# Tuning a nanobody against a Haladaptatus protein

The starting design is a nanobody (VHH) that rests all three of its binding loops on a largely helical patch of a halobacterial output domain-containing protein from Haladaptatus. Every structure and binding outcome here comes from computation rather than experiment.

Target sequence: MSNEDSPNSDDGDPPKGIQLQYDWSSTEPSTAVVETTAQAANCDHRELSPLYDSIDPDAFDAILARTRTNIDTTTSISFTYAGYSVTVHSTGTIHVAPV

Starting nanobody: QVQLVESGGGMVQPGGSLRLSCAASGFRLSYYLMSWVRRAPGKGPEWVSTIMALFDDTSYADSVKGRFTISRDNAKNTLYLQMNSLKPEDTALYYCATVRYRRGLDILHWGQGTQVTVSS

Predicted complex (target, then binder):
Amino acid sequence: MSNEDSPNSDDGDPPKGIQLQYDWSSTEPSTAVVETTAQAANCDHRELSPLYDSIDPDAFDAILARTRTNIDTTTSISFTYAGYSVTVHSTGTIHVAPV
Amino acid sequence: QVQLVESGGGMVQPGGSLRLSCAASGFRLSYYLMSWVRRAPGKGPEWVSTIMALFDDTSYADSVKGRFTISRDNAKNTLYLQMNSLKPEDTALYYCATVRYRRGLDILHWGQGTQVTVSS
């Protein structure tokens, strides 16, 4: 992990993902996606493209809210956003890695 | 069934104030970049103000900075534009819109507009 973040000007560091844990009862998944991706990109959320260019955020949040209340409690949704591969789990985990 | 309905326009003297409202239905407006756009008589559309999707960051055209305030009430699914210190050049048909970019006229949906007329 740390070696891939070294200040080597020419190593073309391989894409490095981050993983964060959220509580969907206190944070909307759409907001978490934008915040986590901004962290992965080391930028302010205002510099990212709108999430709705990549997914329908109303449908996305609704699906994750529904899976929290259903018997099938383990679900993930994957998509590309702002040049990143994003995977969101019904358990609250978000993985974001460069494409 | 996406719908945006503007209201609150009217006639007002220079220096006066108006508050425009935009009721959204069929979608939650907090997920989208939302803008006010105006069209003065005989002119093309002009961007006025935008509020960020998911966050409360706002931006304004130079001609309205310090006089206009965009805001959003997510519980009422309603966008607002508080317009103070109105000038005759603010006379226009004002539209609420979902947009692709923070500043611009790449409009995805807009309403029918509400007329603002500033005259002595």

Residues are numbered sequentially along each chain, not by an antibody scheme. Target residues are always labelled as such, and all others belong to the binder.

In CDR1, R28 forms a salt bridge with target D58, while Y31 lies against target P57, D58 and D61 and hydrogen-bonds to the last. Target Y52 is held by both CDR1 and CDR3: Y32 and L108 pack against it, and L33 and V99 make backbone hydrogen bonds with it. Also in CDR3, R100 pairs with target D53.

In CDR2, L54 rests on target S30, and F55 covers target T31, V34, E35 and H45. M52 and D57 both touch target R46, and D57 hydrogen-bonds to target H45.

Each mutant is built on the best design so far, and its mutations carry forward only if predicted binding improves.

## 1. F55H

With F55H, predicted binding worsens. In CDR2, the phenylalanine spreads across target T31, V34, E35 and H45, whereas the histidine mutant cannot be placed on the target with confidence. Histidine keeps a flat ring but is smaller and more polar, so it probably makes a poorer cover for target V34 and the carbon-rich parts of its neighbours. F55 stays.

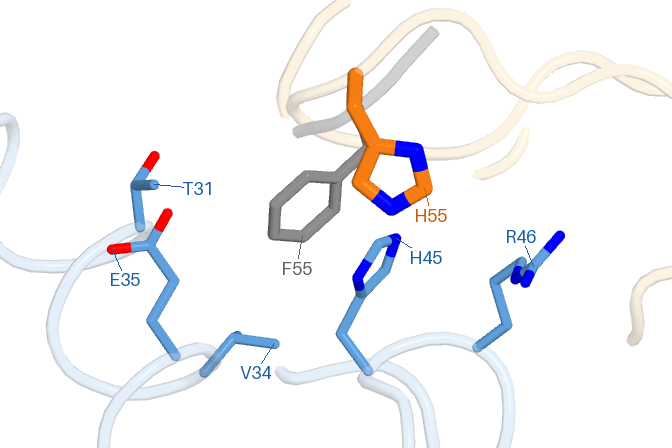
F55H laid onto the earlier design's pose, with the old side chain in gray, the new one in orange, and target T31, V34, E35, H45 and R46 in blue. Dashes in these pictures mark polar contacts in a single prediction; a bond that most other predictions lack is treated as absent in the text.

## 2. R102F

Against the best design so far, R102F is predicted to give a better binder. The CDR3 arginine only grazes target R46, while the phenylalanine settles against it. An aromatic ring can lie along an arginine's flat, charged end, and the swap also removes a positive charge from beside another one. Either effect could contribute, and F102 is carried forward.

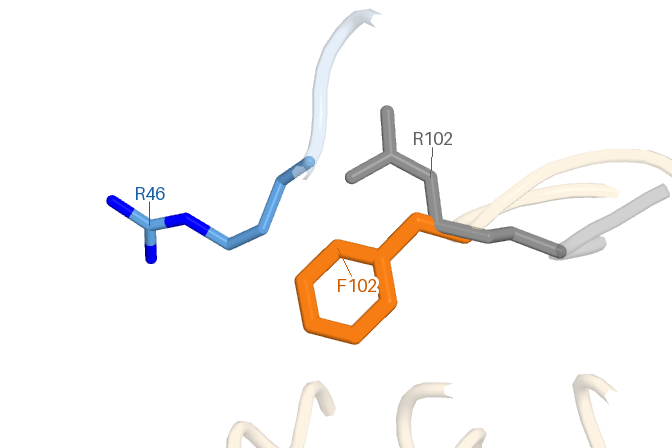
R102F beside target R46.

## 3. L54N

The L54N mutant's computed affinity is far lower than that of the best design so far. L54 in CDR2 leans on target S30, and with asparagine there the model finds no dependable binding arrangement. An amide might look a natural partner for serine, but burying it costs its bonds to water. The result suggests that nonpolar packing suits this spot better, and leucine is retained.

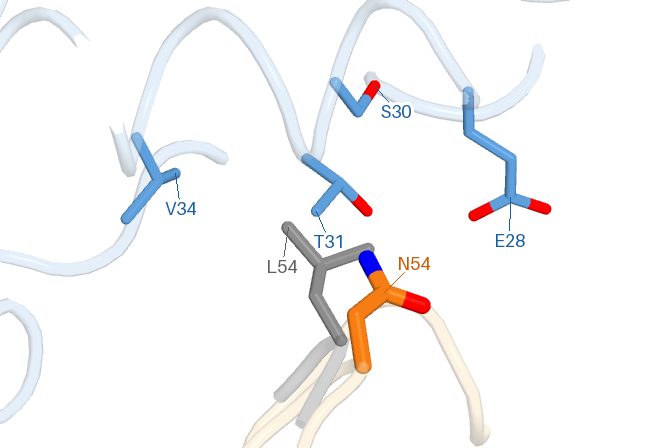
L54N laid onto the earlier design's pose, near target E28, S30, T31 and V34.

## 4. R28P

For R28P, the prediction is that binding worsens sharply. R28 in CDR1 makes a salt bridge with target D58, and the mutant has no trustworthy pose from which to read new contacts. Proline removes the charge, restricts the backbone and lacks an amide hydrogen. The loss could therefore reflect a missing polar contact, a distorted loop or both. R28 remains.

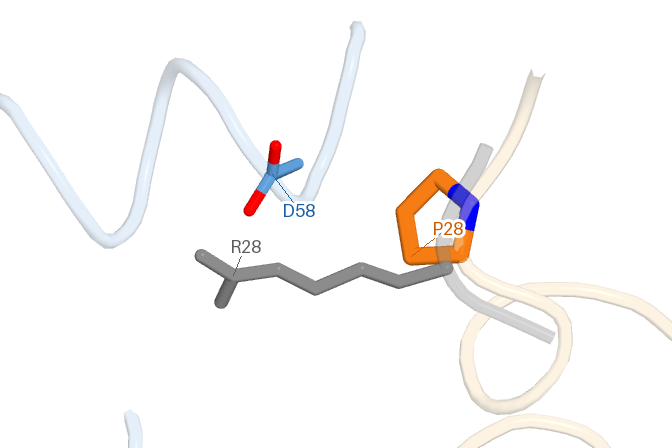
R28P beside target D58.

## 5. S30K

S30K is predicted to make a stronger binder than the best design so far. The binder's serine has no lasting contact with the target, but lysine reaches from CDR1 to form a salt bridge with target E28, which sits in a loop. A longer, positive side chain appears to recruit an acidic partner that serine leaves unused. K30 joins the design.

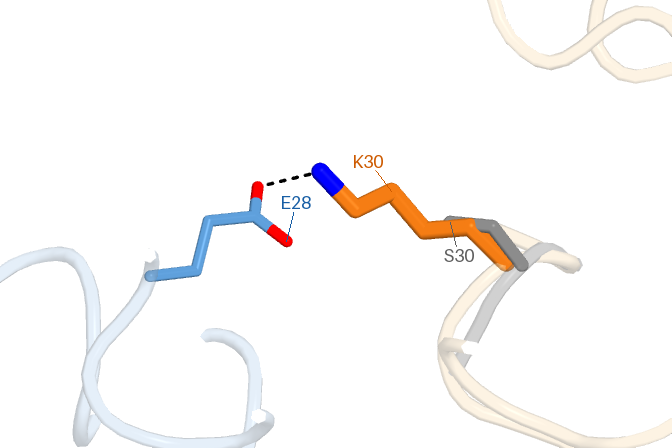
S30K in the binder, beside target E28.

## 6. Y101G

The modelled affinity of the Y101G mutant is higher than that of the best design so far. Neither tyrosine nor glycine at this CDR3 position touches the target consistently, so the contacts do not explain the gain. Glycine allows backbone shapes that other residues resist and might help neighbouring R100 and F102 settle, but that is conjecture. G101 is kept.

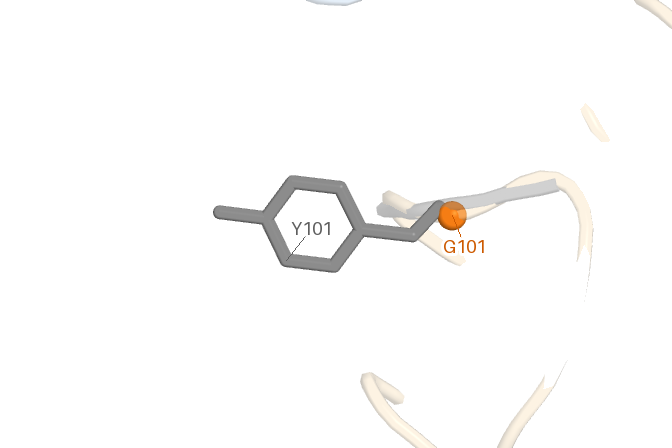
Y101G, with no target residue near enough to draw.

## 7. Y31I

With Y31I, computed binding weakens. Isoleucine still lies against target P57 and D58, but it loses the tyrosine's packing and hydrogen bond with target D61. Elsewhere in CDR1, R28 gains a salt bridge to target E28, along with packing and a backbone hydrogen bond to target D58.

Those additions do not rescue the mutant, which suggests that the long ring and hydroxyl reaching target D61 are hard to replace. Y31 stays.

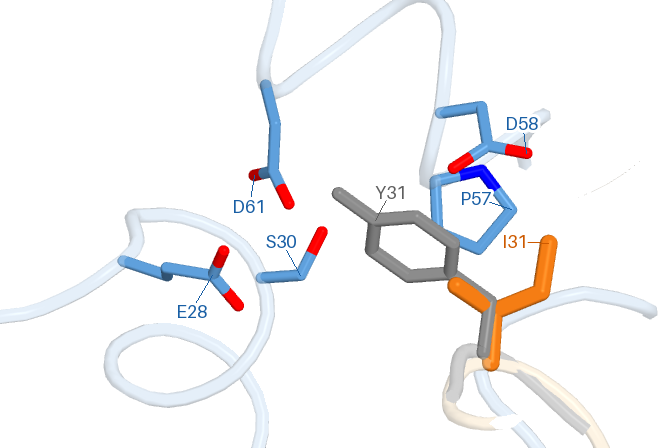
Y31I among target E28, S30, P57, D58 and D61.

## 8. L33V

Against the best design so far, L33V is expected to leave a much poorer binder. At this stage, L33 in CDR1 touches target P50 as well as making its backbone hydrogen bond with target Y52. Valine preserves that bond but loses target P50, and M52 loses a contact it now has with target H45. Valine is also hydrophobic but is a carbon shorter, so reach and shape seem to matter here. The mutation is dropped.

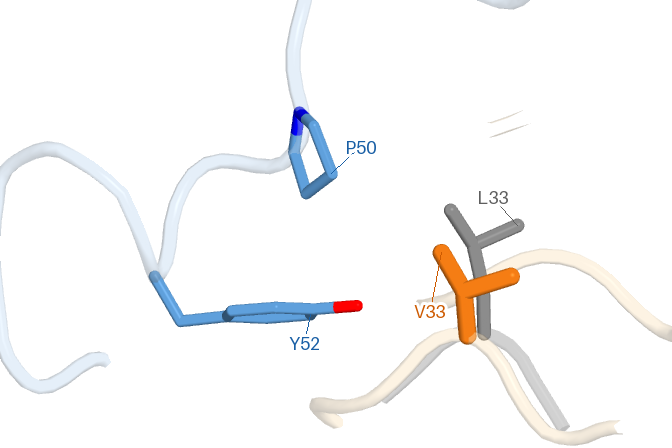
L33V beside target P50 and Y52.

## 9. L33K

The L33K mutant's predicted affinity falls far below that of the best design so far. Leucine's contacts with target P50 and Y52 give way to a complex too uncertain to interpret. Lysine has ample length, but it would bring a charge near proline and tyrosine rings, with no assured partner. Together with the valine result, this suggests that the position needs both sufficient size and nonpolar character. L33 is retained.

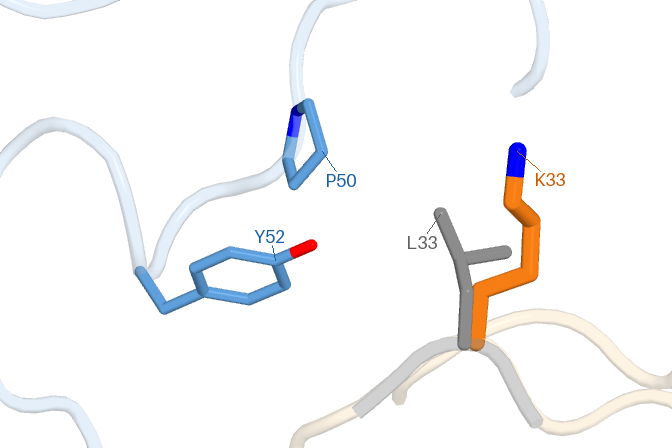
L33K beside target P50 and Y52.

## 10. R100F

With R100F, modelled binding becomes much worse. The CDR3 arginine forms a salt bridge with target D53, and the phenylalanine mutant yields no reliable pose. The same substitution helps at position 102, but there the neighbour is target R46. Here it is a carboxylate, to which a nonpolar ring probably offers little. R100 stays.

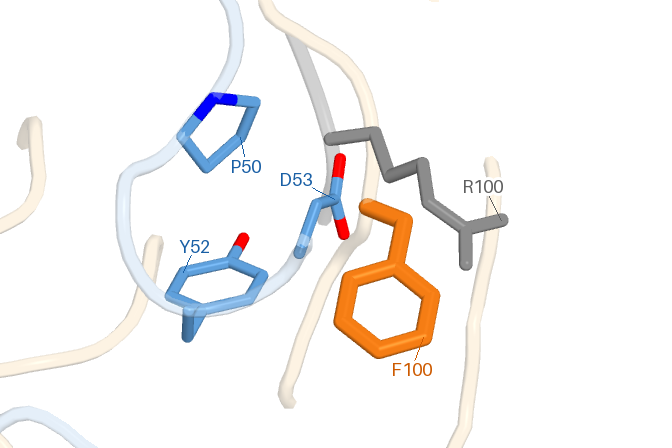
R100F near target P50, Y52 and D53.

## 11. R100I

R100I is predicted to produce a far weaker binder than the best design so far. The salt bridge to target D53 disappears, and isoleucine merely brushes target P50, Y52 and D53. This short, branched side chain apparently gives up a polar interaction without supplying close packing in return. The mutation is discarded.

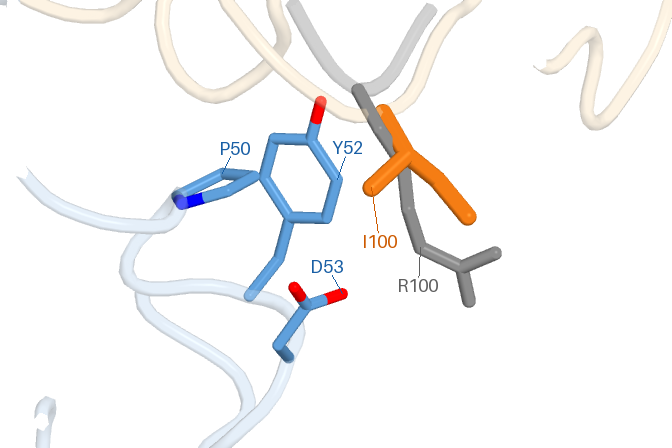
R100I near target P50, Y52 and D53.

## 12. F102L

The computed affinity of the F102L mutant is much lower than that of the best design so far. Phenylalanine lies against target R46, whereas leucine keeps no stable hold on the target. L33 also comes away from target P50, and M52 from target H45.

Leucine is just as uncharged as phenylalanine, so removing arginine's charge is unlikely to explain the whole benefit of R102F. The ring itself seems important, perhaps also in seating the other loops. F102 remains.

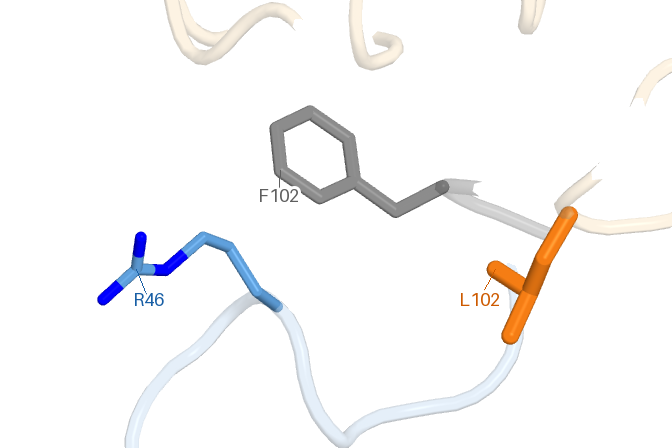
F102L beside target R46.

## 13. L29I+K30R

With L29I+K30R, predicted binding improves. In CDR1, position 29 has no persistent target contact as either leucine or isoleucine. R30 preserves the lysine's salt bridge with target E28 and also packs against that residue, while R100 in CDR3 gains contact with target P50.

Arginine's broad guanidinium group is a plausible contributor, but isoleucine could be adjusting the loop from within. Neither mutation is tested alone, so the credit belongs to the pair, and both carry forward.

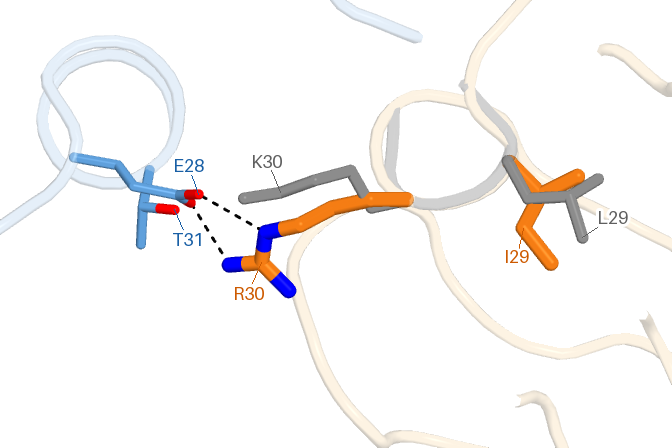
L29I+K30R near target E28 and T31.

## 14. L54Q+R100F

Against the best design so far, L54Q+R100F is predicted to give a far poorer binder. Q54 in CDR2 still rests on target S30 and adds hydrogen bonds to target S30 and T31. F100 in CDR3 meets target Y52 but loses the arginine's packing with target P50 and its salt bridge with target D53. Packing also disappears between R30 and target E28, and between L33 and target Y52.

R100F alone is very damaging in an earlier design, so it may well account for the loss. The effect of L54Q remains unknown, and neither mutation is kept.

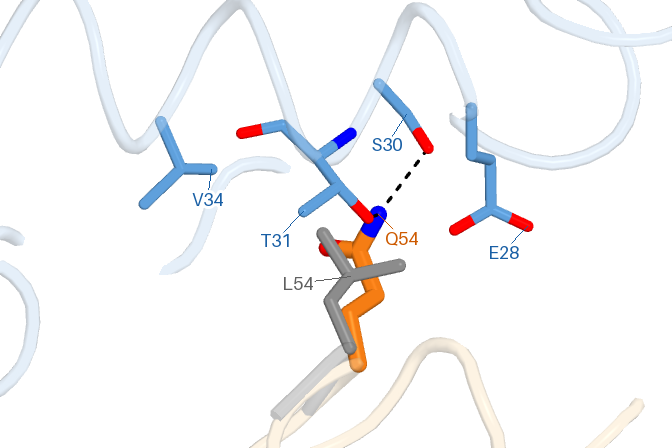
L54Q near target E28, S30, T31 and V34.

## 15. R100K

The R100K mutant's modelled affinity is far below that of the best design so far. Lysine keeps the salt bridge with target D53 but loses contact with target P50, while R30 gains a hydrogen bond to target T31. Positive charge alone is evidently insufficient. Arginine's flat end may combine packing and hydrogen bonding in a way that lysine cannot, although the contact changes look modest for so large a loss. R100 stays.

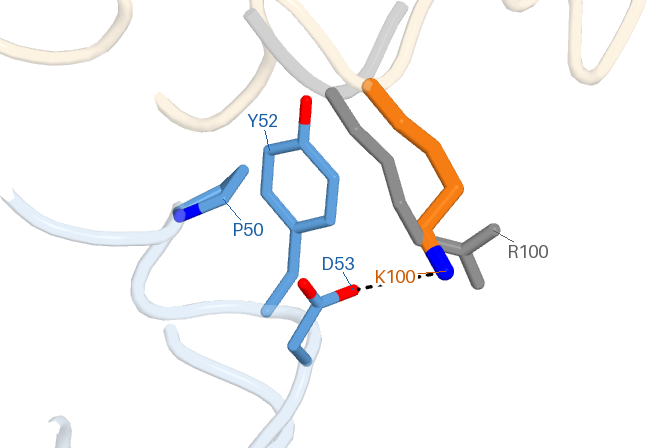
R100K near target P50, Y52 and D53.

## 16. R28T+L33Y

For R28T+L33Y, both in CDR1, computed binding worsens. Threonine replaces the salt bridge to target D58 with hydrogen bonding, partly through the backbone. Tyrosine reproduces the leucine's packing against target P50 and Y52 and its backbone hydrogen bond with the latter. The lost charge pair is a reasonable suspect, but the bulkier ring may also fit less comfortably, and this mutant cannot separate the two. Both mutations are dropped.

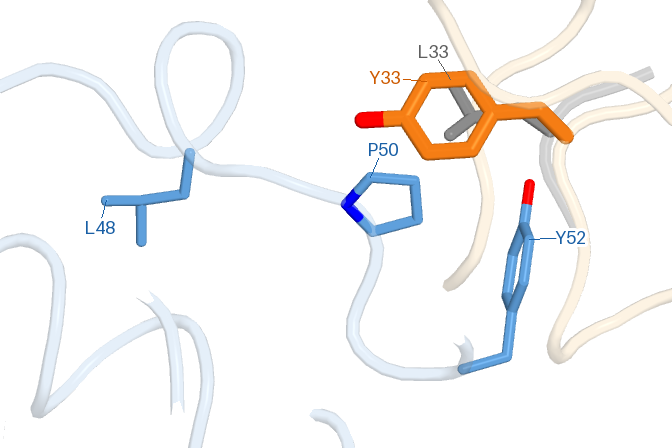
L33Y near target L48, P50 and Y52.

## 17. R100H

R100H is expected to bind less well than the best design so far. Histidine makes a hydrogen bond to target D53 in place of the salt bridge and loses contact with target P50. L33 also stops packing against target Y52.

The penalty is milder than with phenylalanine, isoleucine or lysine. Since histidine is usually neutral and lysine is charged, the geometry of the polar contact may matter more than charge alone. Arginine is retained.

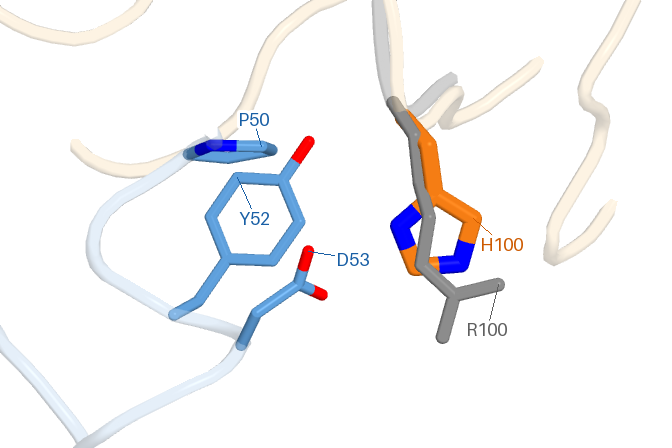
R100H near target P50, Y52 and D53.

## 18. M52D

The M52D mutant's predicted affinity is lower than that of the best design so far. Methionine in CDR2 lies against target H45 and R46, while aspartate hydrogen-bonds to target H45 and forms no salt bridge with target R46. Y31 gains contact with target S30, but R100 loses target P50.

An acid near an arginine looks attractive on paper, yet this short side chain seems to sacrifice useful packing without achieving the charge pair. M52 stays.

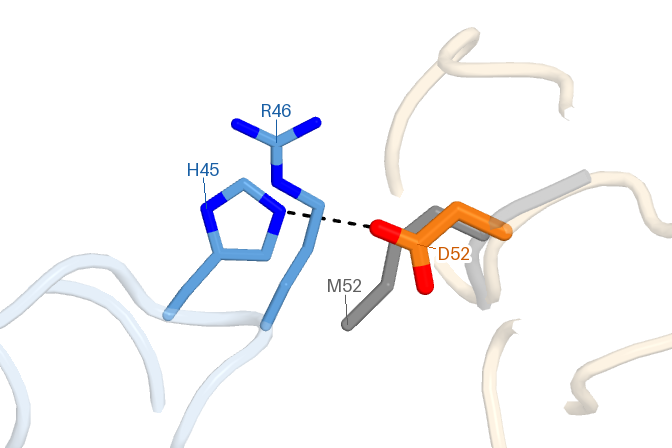
M52D beside target H45 and R46.

## The final design

The best design overall is mutant 13, which differs from the start by L29I+S30R+Y101G+R102F. It is predicted to bind far better than the starting nanobody, and its interface is modelled with confidence.

Final nanobody: QVQLVESGGGMVQPGGSLRLSCAASGFRIRYYLMSWVRRAPGKGPEWVSTIMALFDDTSYADSVKGRFTISRDNAKNTLYLQMNSLKPEDTALYYCATVRGFRGLDILHWGQGTQVTVSS

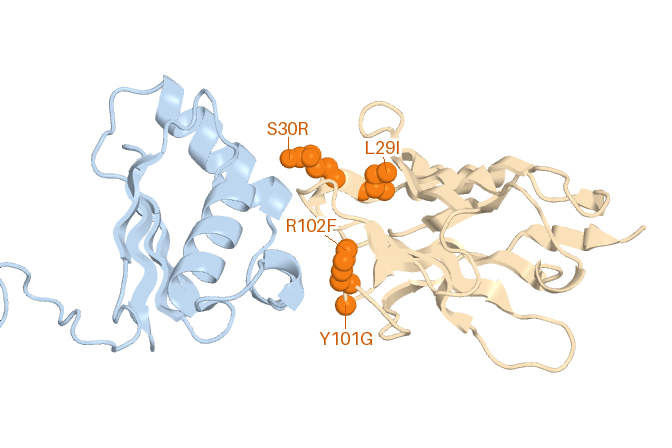
The whole final complex, with the target in pale blue, the binder in pale orange and the side chains that differ from the start as orange spheres.

## What this target wants from a binder

The predictions favour long, positive side chains opposite several of the target's acids: R28 at target D58, R30 at target E28 and R100 at target D53. Lysine also improves on serine at position 30, but position 100 prefers arginine to every replacement tried. Target D61 is served by Y31, which both packs against it and hydrogen-bonds to it.

Elsewhere, the models favour well-fitted nonpolar side chains. L33 lies against target P50 and Y52, and the latter is also held by Y32, L108 and a backbone hydrogen bond with V99, none of which is varied here. L54 and F55 cover the helix running from target S30 to E35. Around target H45 and R46, the preferred arrangement combines flexible M52, aromatic F102 and acidic D57, which forms a salt bridge with target R46 in the final design. Glycine is favoured over tyrosine at position 101 for reasons the contacts do not reveal, and I29 is supported only in combination with R30.

The predictions argue against proline at position 28, isoleucine at 31, valine or lysine at 33, and loss of the ring at 102. They also disfavour trading nonpolar packing for polarity, as in M52D, L54N and F55H. Even conservative swaps such as L33V and R100K carry large predicted penalties, so a side chain here appears to need suitable reach and shape as well as suitable chemistry.